# Binder Mutations Against a G/U Mismatch-Specific DNA Glycosylase

Our target today is the G/U mismatch-specific DNA glycosylase.

Target sequence: MPDDLPHRLPDQLRANLRLVFVGTAASTRSAKLGHYYAHPGNRFWRALHEAGITPRRYRPDEFAALLALGIGFTDLSKTGAGMDREIARPSFDVIGFRAKIETFRPKTIAFTSKKAASLFYQRPTSALALGRQPTLTGFPAVFVLPSPSGAASGHWTLQPWRELAEWIAPM

Starting binder: MLSEEEAEAALDRREMLADAKSLIEEAEQKGKGPVVERLRKVREQVANGEIDPEDYDKAVERLEELLNQ

Co-folded model of the target and the binder:
């Protein structure tokens, strides 16, 4: 079968997680290493700690330890890894993603970019706001976060990550 | 004692050094001598505090592509 797809990171999901991060696709480097958000220039791990989502700064190779914090990972890409511009018409599977959410029922999901959110909402990125999204009946709380990628334009802000941290904090 | 900003920069440098080491080892195993030399220069910039993580990723992006060909 020519469809061996070693470039996708395995989902980190189980029932009733506090939070699931949802990206578009793993970078080539992250997929090769088998670690989420593995580029050193990616702000993901720094943002988690600085916002208070994790109690210390985790390394990308420690991503599995986040399950103990009730945190999981998935991506919208079904078949591809690498930068979106390098993948010929990647198969983004929003229907499959919705099925995962229905199965595992996390309390909160957070899209790690406006692009990921755009694919989910079927709206252009210019129409989407960062932060908490309007409630969808029977669906987890939804956040849209600024991309932590070092390739993102210079519009980084930690504030939506802090809002997420406050939302998921234990009472 | 280090400020929070200095502590974060030290962690960033450590991650960049580990990443560069991994890329250099891969480039050496693949016999990509010019890529090895370019990665060593980037690693030196990291060690000297001359490059931040975003600029590091940009500097190695092309080199990583060459390793994957």
């Amino acid at each position: 079968m020519p469809d061996d797809l070693p470039h996708r990171l395995p989902d980190q999901l189980r029932a009733n997680l506090r939070l699931v991060f949802v990206g578009t696709a793993a970078s080539t480097r992250s997929a090769k290493l088998g670690h989420y958000y593995a580029h050193p220039g990616n702000r993901f791990w720094r943002a988690l700690h600085e916002a208070g989502i994790t109690p210390r700064r985790y390394r990308p190779d420690e991503f599995a330890a986040l399950l103990a914090l009730g945190i999981g990972f998935t991506d919208l890409s079904k078949t591809g890894a690498g930068m979106d511009r390098e993948i010929a018409r990647p198969s983004f599977d929003v229907i499959g993603f919705r099925a995962k959410i229905e199965t595992f029922r996390p309390k909160t999901i957070a899209f790690t970019s406006k692009k990921a959110a755009s694919l989910f909402y079927q709206r252009p990125t210019s129409a989407l706001a960062l932060g908490r999204q309007p409630t969808l009946t029977g669906f987890p709380a939804v956040f849209v976060l600024p991309s932590p990628s070092g390739a993102a334009s210079g519009h980084w802000t930690l504030q939506p990550w802090r809002e997420l941290a406050e939302w998921i904090a234990p009472m | 004692m280090l400020s929070e900003e200095e502590a974060e920069a030290a962690l960033d440098r450590r991650e960049m050094l580990a990443d560069a080491k991994s890329l250099i080892e891969e480039a050496e195993q693949k016999g990509k001598g010019p890529v090895v030399e370019r990665l060593r220069k980037v690693r030196e910039q990291v060690a000297n505090g001359e490059i931040d993580p975003e600029d590091y990723d940009k500097a190695v992006e092309r080199l990583e592509e060459l390793l994957n060909q």

Everything I describe, structures and outcomes alike, is what a structure prediction model expects; none of it is measured, and real binding may differ.

## Trial 1: L11I, E26Y, K58R

Two mutations fall in the binder's helix 1: L11I reshapes a greasy side chain, and E26Y trades a negative charge for an aromatic ring. The third, K58R in helix 3, keeps a positive charge. Together they seem to diminish the predicted affinity. The model finds no dependable placement on the target for either the starting design or this variant, so there are no contacts to explain the result. The starting design remains the current lead.

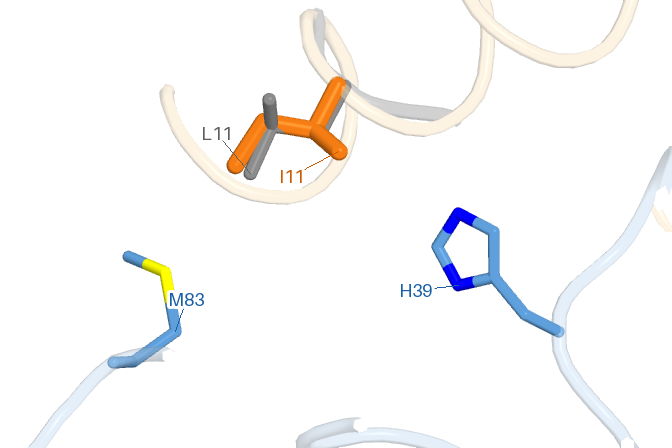
Close-up of L11I, with the old side chain in gray, the new one in orange, and target residues His39 and Met83 in blue. Here and below, any dashes link polar atoms that lie close in one sampled model; the text follows the consensus of the predictions, so the two can differ.

## Trial 2: E8R, D12N, D19E

All three mutations sit in helix 1. E8R reverses a charge, D12N removes one, and D19E keeps the charge on a longer side chain. Due to this set, the predicted interaction is undermined. Again, neither version settles into a trustworthy pose, so we can't say which change matters. The starting design stays in front.

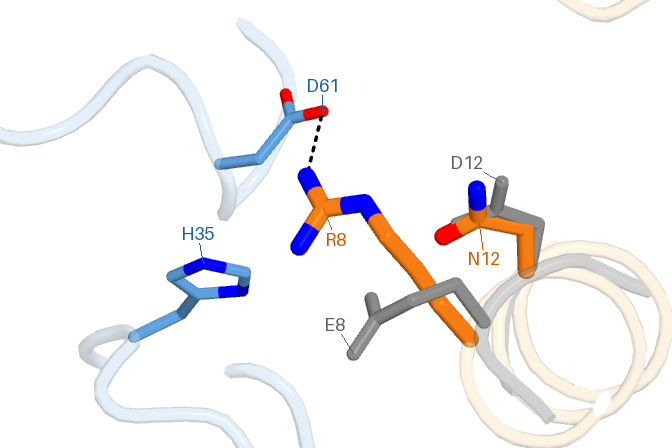
Close-up of E8R and D12N, with target residues His35 and Asp61.

## Trial 3: M16W, D19Y, D57L

Here M16W and D19Y bring two aromatic rings into helix 1, while D57L swaps an acid for a greasy side chain in helix 3. The combination may render the binder, relative to the current lead, less potent at binding the target, as modelled. With no reliable pose before or after, the contacts are silent on the cause. None of these mutations is kept.

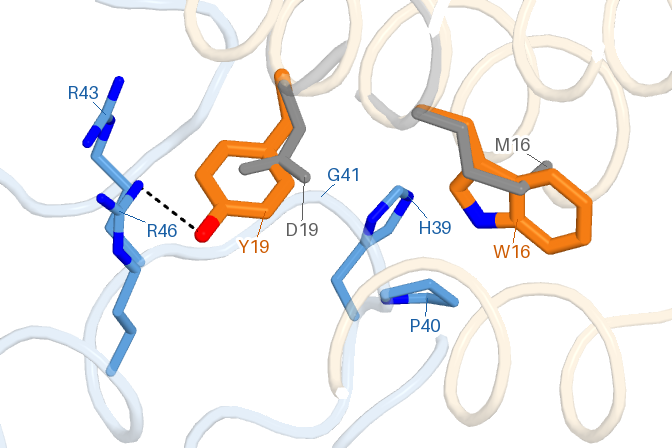
Close-up of M16W and D19Y, with target residues His39, Pro40, Gly41, Arg43 and Arg46.

## Trial 4: V60S, E61D

These neighbors sit in helix 3. V60S replaces a greasy side chain with a small polar one, and E61D shortens an acid while keeping its charge. Against the target, the pair makes for a better binder, the model predicts.

The starting design has no dependable pose, but now contacts appear. The binder's Ser60 hydrogen-bonds to the target's Arg29. Asp61 forms a salt bridge with that same arginine and a hydrogen bond to His39. A polar and an acidic side chain plausibly suit a positively charged arginine, though we can't divide the credit between them. Both mutations carry forward, and this is the current lead.

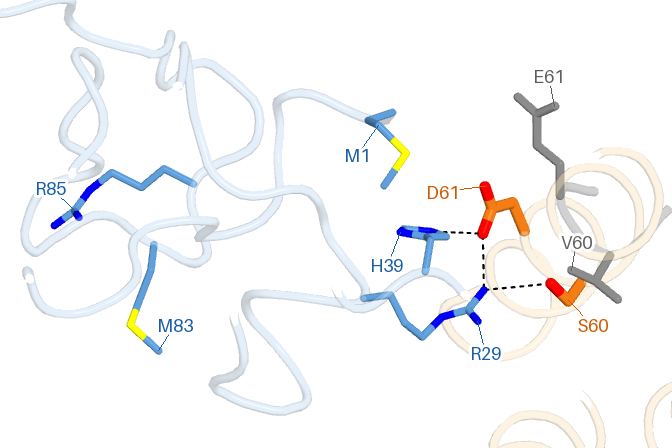
Close-up of V60S and E61D, with target residues Met1, Arg29, His39, Met83 and Arg85.

## Trial 5: E4R, E8D, P53I

E4R reverses a charge near the start of helix 1, E8D shortens an acid one turn further along, and P53I puts a branched greasy side chain in helix 3. This variant's engagement with the target likely intensifies, according to the prediction.

Glu4 makes no lasting contact, whereas Arg4 hydrogen-bonds to the target's His49. Position 8 keeps its salt bridges to Arg46 and Arg57, but Asp8 also lies near the target's Glu50, a like charge. Pro53 only grazes Pro40 and Gly41; Ile53 rests firmly against both, perhaps because it offers more greasy surface. Elsewhere, the binder's Arg14 gains contact with Arg59 and Glu64 gains a hydrogen bond to Thr28, while Glu15 loses its salt bridge to Arg57. Which mutation helps most is unknown. All three carry forward.

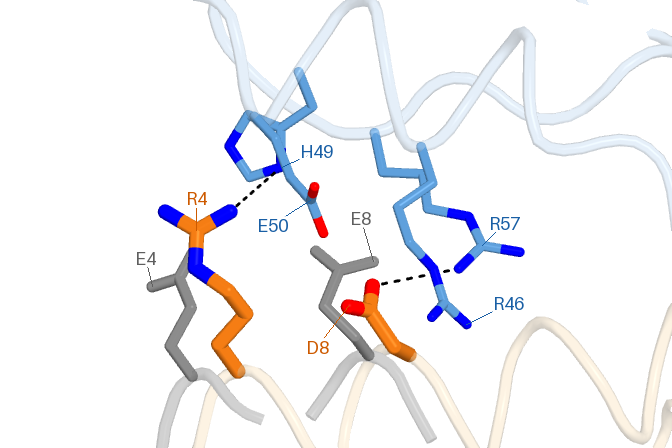
Close-up of E4R and E8D, with target residues Arg46, His49, Glu50 and Arg57.

## Trial 6: L11I, D57A

L11I returns in helix 1, this time on a different background, alongside D57A, which strips helix 3 of an acidic side chain. Together they seem to enhance the predicted affinity.

The contacts don't explain why. Leu11 lies against the target's Arg57 and Arg59, and Ile11 keeps only Arg57. Asp57 rests on His39 and hydrogen-bonds to the backbone of Gly41; Ala57 merely brushes those two residues. So the modelled interface loses contacts here, yet the design ranks better. Both mutations join the current lead.

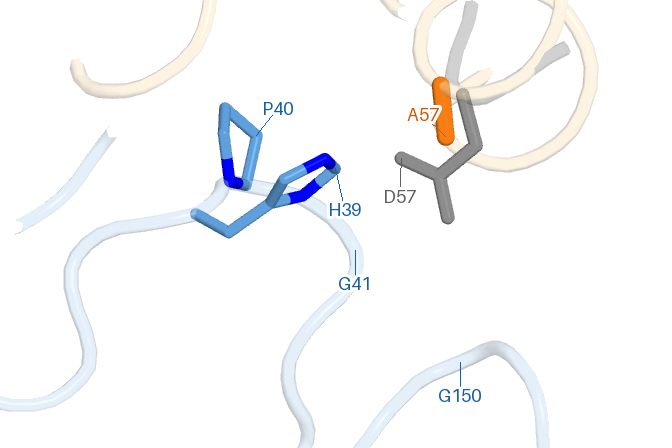
Close-up of D57A, with target residues His39, Pro40, Gly41 and Gly150.

## Trial 7: R14H, L66E

R14H shortens a basic side chain in helix 1, and L66E turns a greasy one acidic in helix 3. Due to these mutations, the predicted interaction is undermined. Arg14 lies along the target's Arg59 despite their like charges, while His14 hardly reaches it. The smaller side chain may simply offer less contact. Position 66 touches nothing steadily before or after, though that alone doesn't clear L66E of blame. The current lead stands.

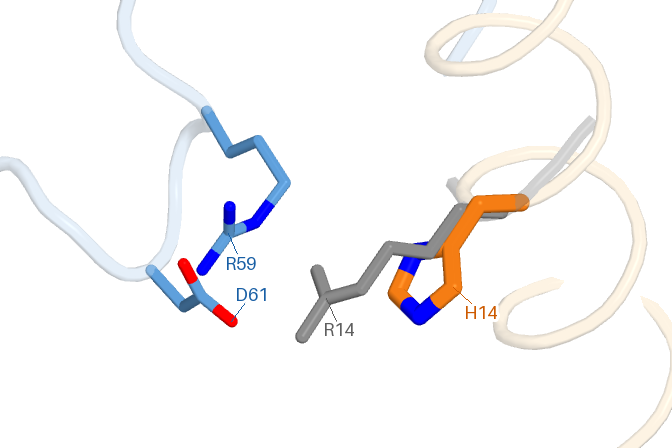
Close-up of R14H, with target residues Arg59 and Asp61.

## Trial 8: R4H, M16N

Both mutations are in helix 1: R4H replaces a long basic side chain with a shorter ring, and M16N replaces a greasy one with a polar one. The pair may render the binder, relative to the current lead, far less potent at binding the target, as predicted.

Arg4's hydrogen bond to the target's His49 shrinks to a light touch from His4. Met16 sits against Pro40, but Asn16 scarcely meets it, perhaps because a polar side chain is a poorer partner for proline. Ile53 also leaves Pro40, Ala57 moves onto it, and Glu64 loses its hydrogen bond to Thr28. The two effects can't be separated, and neither mutation is kept.

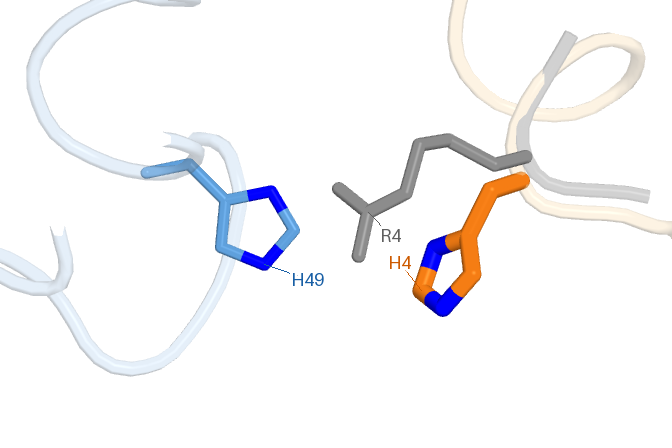
Close-up of R4H, with target residue His49.

## Trial 9: E26K, Y56N, D61S

E26K reverses a charge in helix 1. In helix 3, Y56N removes an aromatic ring and D61S removes an acid. Against the target, this set makes for a far worse binder, the model predicts.

In the current lead, Glu26 forms a salt bridge with the target's Lys32, Tyr56 lies on Pro40, and Asp61 holds Arg29 and His39. The variant has no dependable pose. A lysine facing Lys32 would likely repel it, but any of the three losses could contribute. The lead is unchanged.

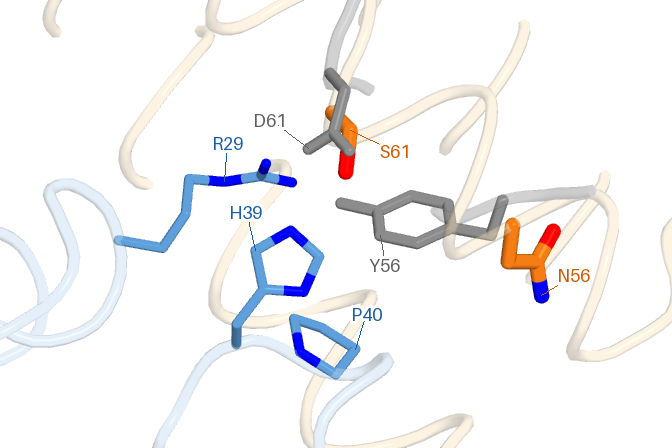
Close-up of Y56N and D61S, with target residues Arg29, His39 and Pro40.

## Trial 10: I53F, A57T

Both mutations enlarge side chains in helix 3: I53F adds an aromatic ring, and A57T adds a small polar group. The variant's engagement with the target likely fades, and by a large margin, in the prediction.

Ile53 rests on the target's Pro40 and Gly41. Phe53 keeps Gly41 but swaps Pro40 for Arg43 and Arg46. Thr57 presses on His39 and Gly150, where Ala57 makes only light contact. Asp8 gains contact with Arg46, and Ser60 now hydrogen-bonds to Arg29 through its backbone, while Glu15 leaves Pro60. Perhaps the added bulk disturbs the fit, since the variant doesn't lack contacts. Neither mutation is carried forward.

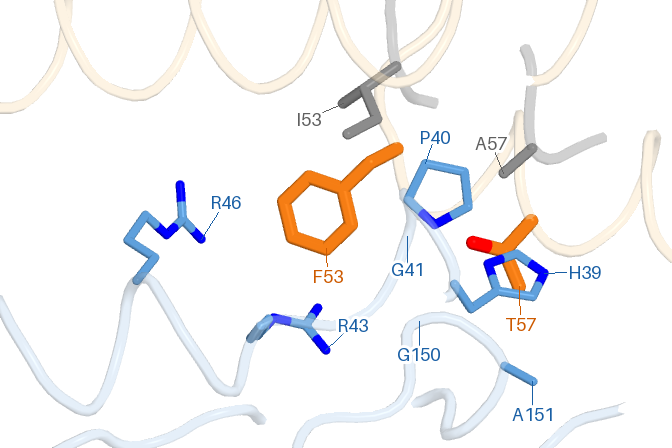
Close-up of I53F and A57T, with target residues His39, Pro40, Gly41, Arg43, Arg46, Gly150 and Ala151.

## Trial 11: E26Q, Y56M, S60D

E26Q neutralizes an acid in helix 1. In helix 3, Y56M exchanges an aromatic side chain for a flexible greasy one, and S60D adds a negative charge. Together they seem to diminish the predicted affinity severely.

The current lead's salt bridge from Glu26 to the target's Lys32, its Tyr56 contact with Pro40 and its Ser60 hydrogen bond to Arg29 all vanish with the confident pose. Losing the charge at position 26 may weaken the pull on Lys32. Yet an acid at position 60 might be expected to suit Arg29, so charge alone doesn't account for the result. The lead holds.

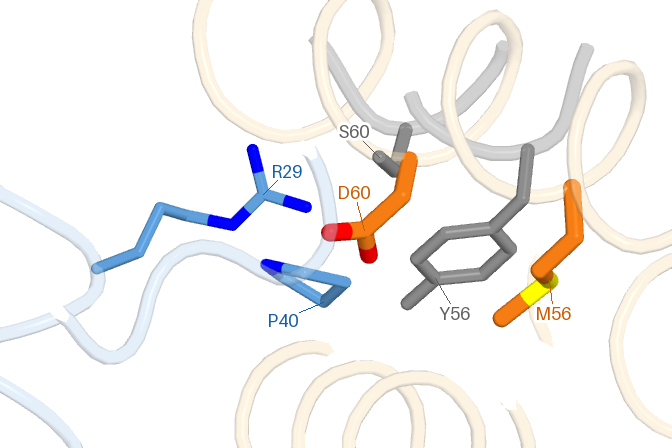
Close-up of Y56M and S60D, with target residues Arg29 and Pro40.

## Trial 12: D19R, D61R

Two acids become arginines, one in helix 1 and one in helix 3. Due to D19R and D61R, the predicted interaction is badly undermined. In the current lead, both aspartates form salt bridges with the target's Arg29; Asp19 also lies on Pro40, and Asp61 hydrogen-bonds to His39. With arginines in their places, the model loses its reliable pose. Like charges repel, which probably works against both mutations, though the trial can't weigh them separately. Both are dropped.

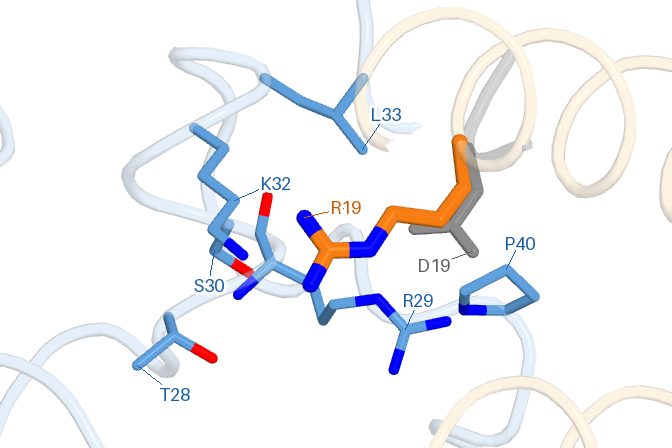
Close-up of D19R, with target residues Thr28, Arg29, Ser30, Lys32, Leu33 and Pro40.

## Trial 13: D8E, D19W

Both mutations are in helix 1. D8E lengthens an acid, and D19W replaces one with a large aromatic ring. The pair may render the binder, relative to the current lead, far less potent at binding the target, by the model's reckoning.

Asp8 forms a salt bridge with the target's Arg57 while lying near the like-charged Glu50. Asp19 pairs with Arg29 and touches Pro40. The variant reaches no dependable pose. Tryptophan can't replace the negative charge facing Arg29, a likely part of the problem, but D8E is not excluded. The lead stays put.

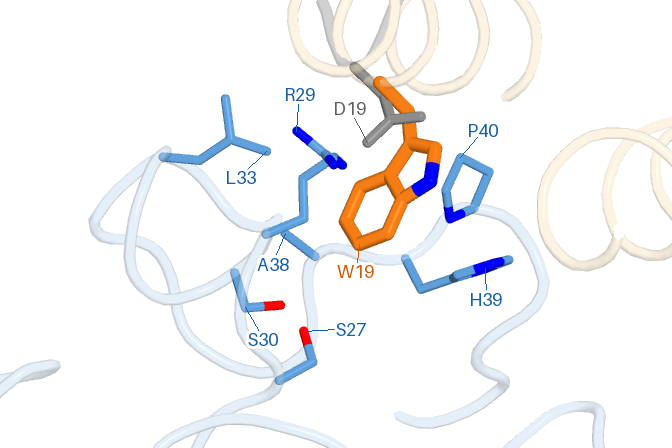
Close-up of D19W, with target residues Ser27, Arg29, Ser30, Leu33, Ala38, His39 and Pro40.

## Trial 14: A18I, Y56W, E64I

A18I enlarges a small side chain in helix 1. In helix 3, Y56W swaps one aromatic for a larger one, and E64I replaces an acid with a greasy side chain. Against the target, the set makes for a far worse binder in the prediction.

Ala18 only brushes the target's Leu33, and Tyr56 rests on Pro40. Glu64 does more: it forms salt bridges with Arg29 and Lys32 and hydrogen-bonds to Thr28. Isoleucine can make neither kind of contact with its side chain, so E64I is a plausible contributor. Still, the confident pose is gone and the blame is shared. Nothing is kept.

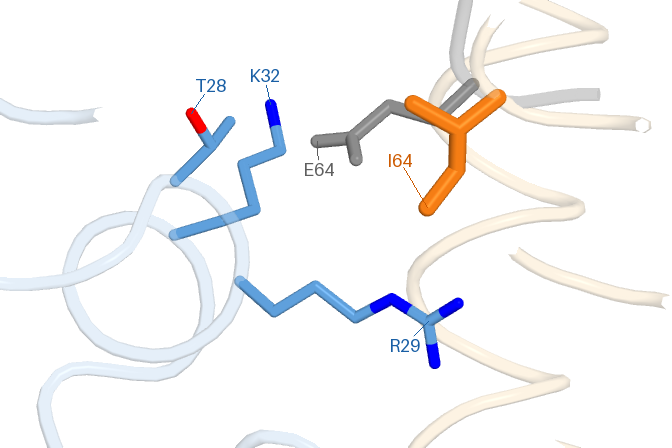
Close-up of E64I, with target residues Thr28, Arg29 and Lys32.

## Trial 15: R4F, D8E

R4F puts an aromatic ring in place of a basic side chain, and D8E comes back with a new partner, both in helix 1. The variant's engagement with the target likely fades, the model suggests.

Arg4's hydrogen bond to the target's His49 disappears, and Phe4 finds no lasting contact. Glu8 bridges Arg46 as well as Arg57, yet stays close to Glu50. Phenylalanine lacks arginine's polar group, which may explain the loss at position 4. This time the pose survives D8E, which shifts some suspicion in trial 13 toward D19W. The current lead remains.

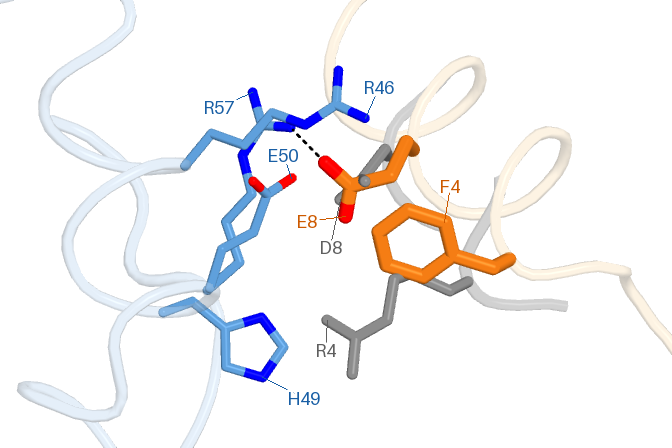
Close-up of R4F and D8E, with target residues Arg46, His49, Glu50 and Arg57.

## Trial 16: E15V, A18E, Q29A

All three mutations are in helix 1: E15V turns an acid greasy, A18E does the reverse, and Q29A trims a polar side chain. Together they seem to enhance the predicted affinity.

Glu15 rests on the target's Pro60, while Val15 reaches both Pro60 and Pro40, a natural match between greasy surfaces. Glu18 makes fuller contact with Leu33 than Ala18 does, though it lies near the like-charged Asp61 of the target. Position 29 touches nothing steadily either way. Arg4 loses its hydrogen bond to His49, so that contact seems dispensable here. The gain belongs to the set, and all three carry forward.

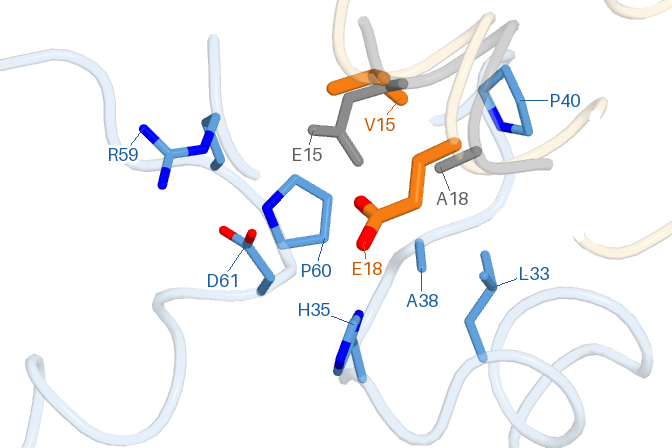
Close-up of E15V and A18E, with target residues Leu33, His35, Ala38, Pro40, Arg59, Pro60 and Asp61.

## Trial 17: V15M, Y56M, S60W

V15M lengthens a greasy side chain in helix 1. In helix 3, Y56M removes an aromatic ring and S60W introduces a very large one. Due to these mutations, the predicted interaction is severely undermined. Val15's contacts with the target's Pro40 and Pro60, Tyr56's with Pro40, and Ser60's hydrogen bond to Arg29 all go as the model loses its confident pose. Tryptophan is far bulkier than serine and may not fit, but no single mutation is isolated. The current lead is untouched.

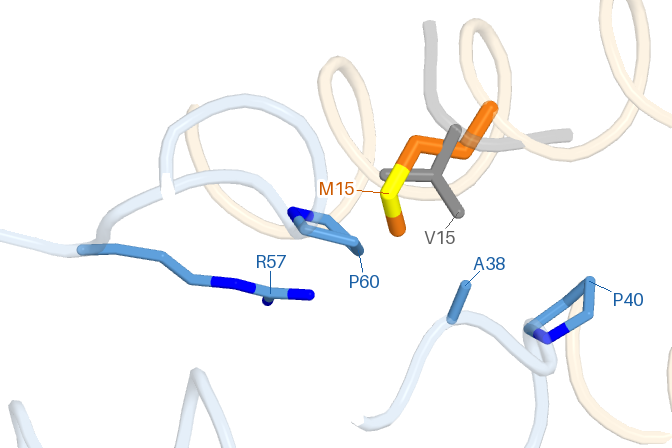
Close-up of V15M, with target residues Ala38, Pro40, Arg57 and Pro60.

## The Final Design

The overall best is the design from trial 16, which is predicted to be far better than the starting binder and has a confident modelled interface.

Final binder: MLSREEADAAIDRRVMLEDAKSLIEEAEAKGKGPVVERLRKVREQVANGEIDIEDYAKASDRLEELLNQ

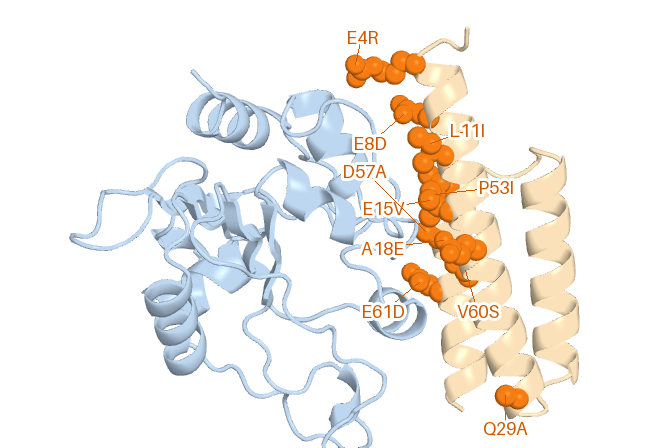
The whole final complex, with the target in pale blue, the binder in pale orange, and the side chains that differ from the start as orange spheres.

## What This Target Wants From a Binder

The predictions favor acids facing the target's basic patch. In the final model, the binder's Asp19, Asp61 and Glu64 pair with Arg29, Glu26 and Glu64 with Lys32, and Asp8 and Asp12 with Arg46 and Arg57. Removing or reversing charge at positions 19, 26, 61 or 64 always accompanies a worse prediction, though always alongside other mutations. At position 8, aspartate looks preferable to glutamate, with the same caution.

Around the target's Pro40 and Pro60, the predictions favor modest greasy side chains and one aromatic: Val15, Ile53 and Tyr56. Asparagine, methionine and tryptophan at position 56 all appear in far worse sets, as do Met15 and Phe53. Serine suits position 60, beside Arg29; aspartate and tryptophan there both come with a lost pose. Alanine is the best choice seen at position 57, even though its contacts are slight.

What to avoid, then, is positive charge facing Arg29 or Lys32, and extra bulk where the helices already fit closely. Position 4 matters less clearly, since the final design does without its contact with His49. And because nearly every trial mixes mutations, the next useful step is to test these positions one at a time.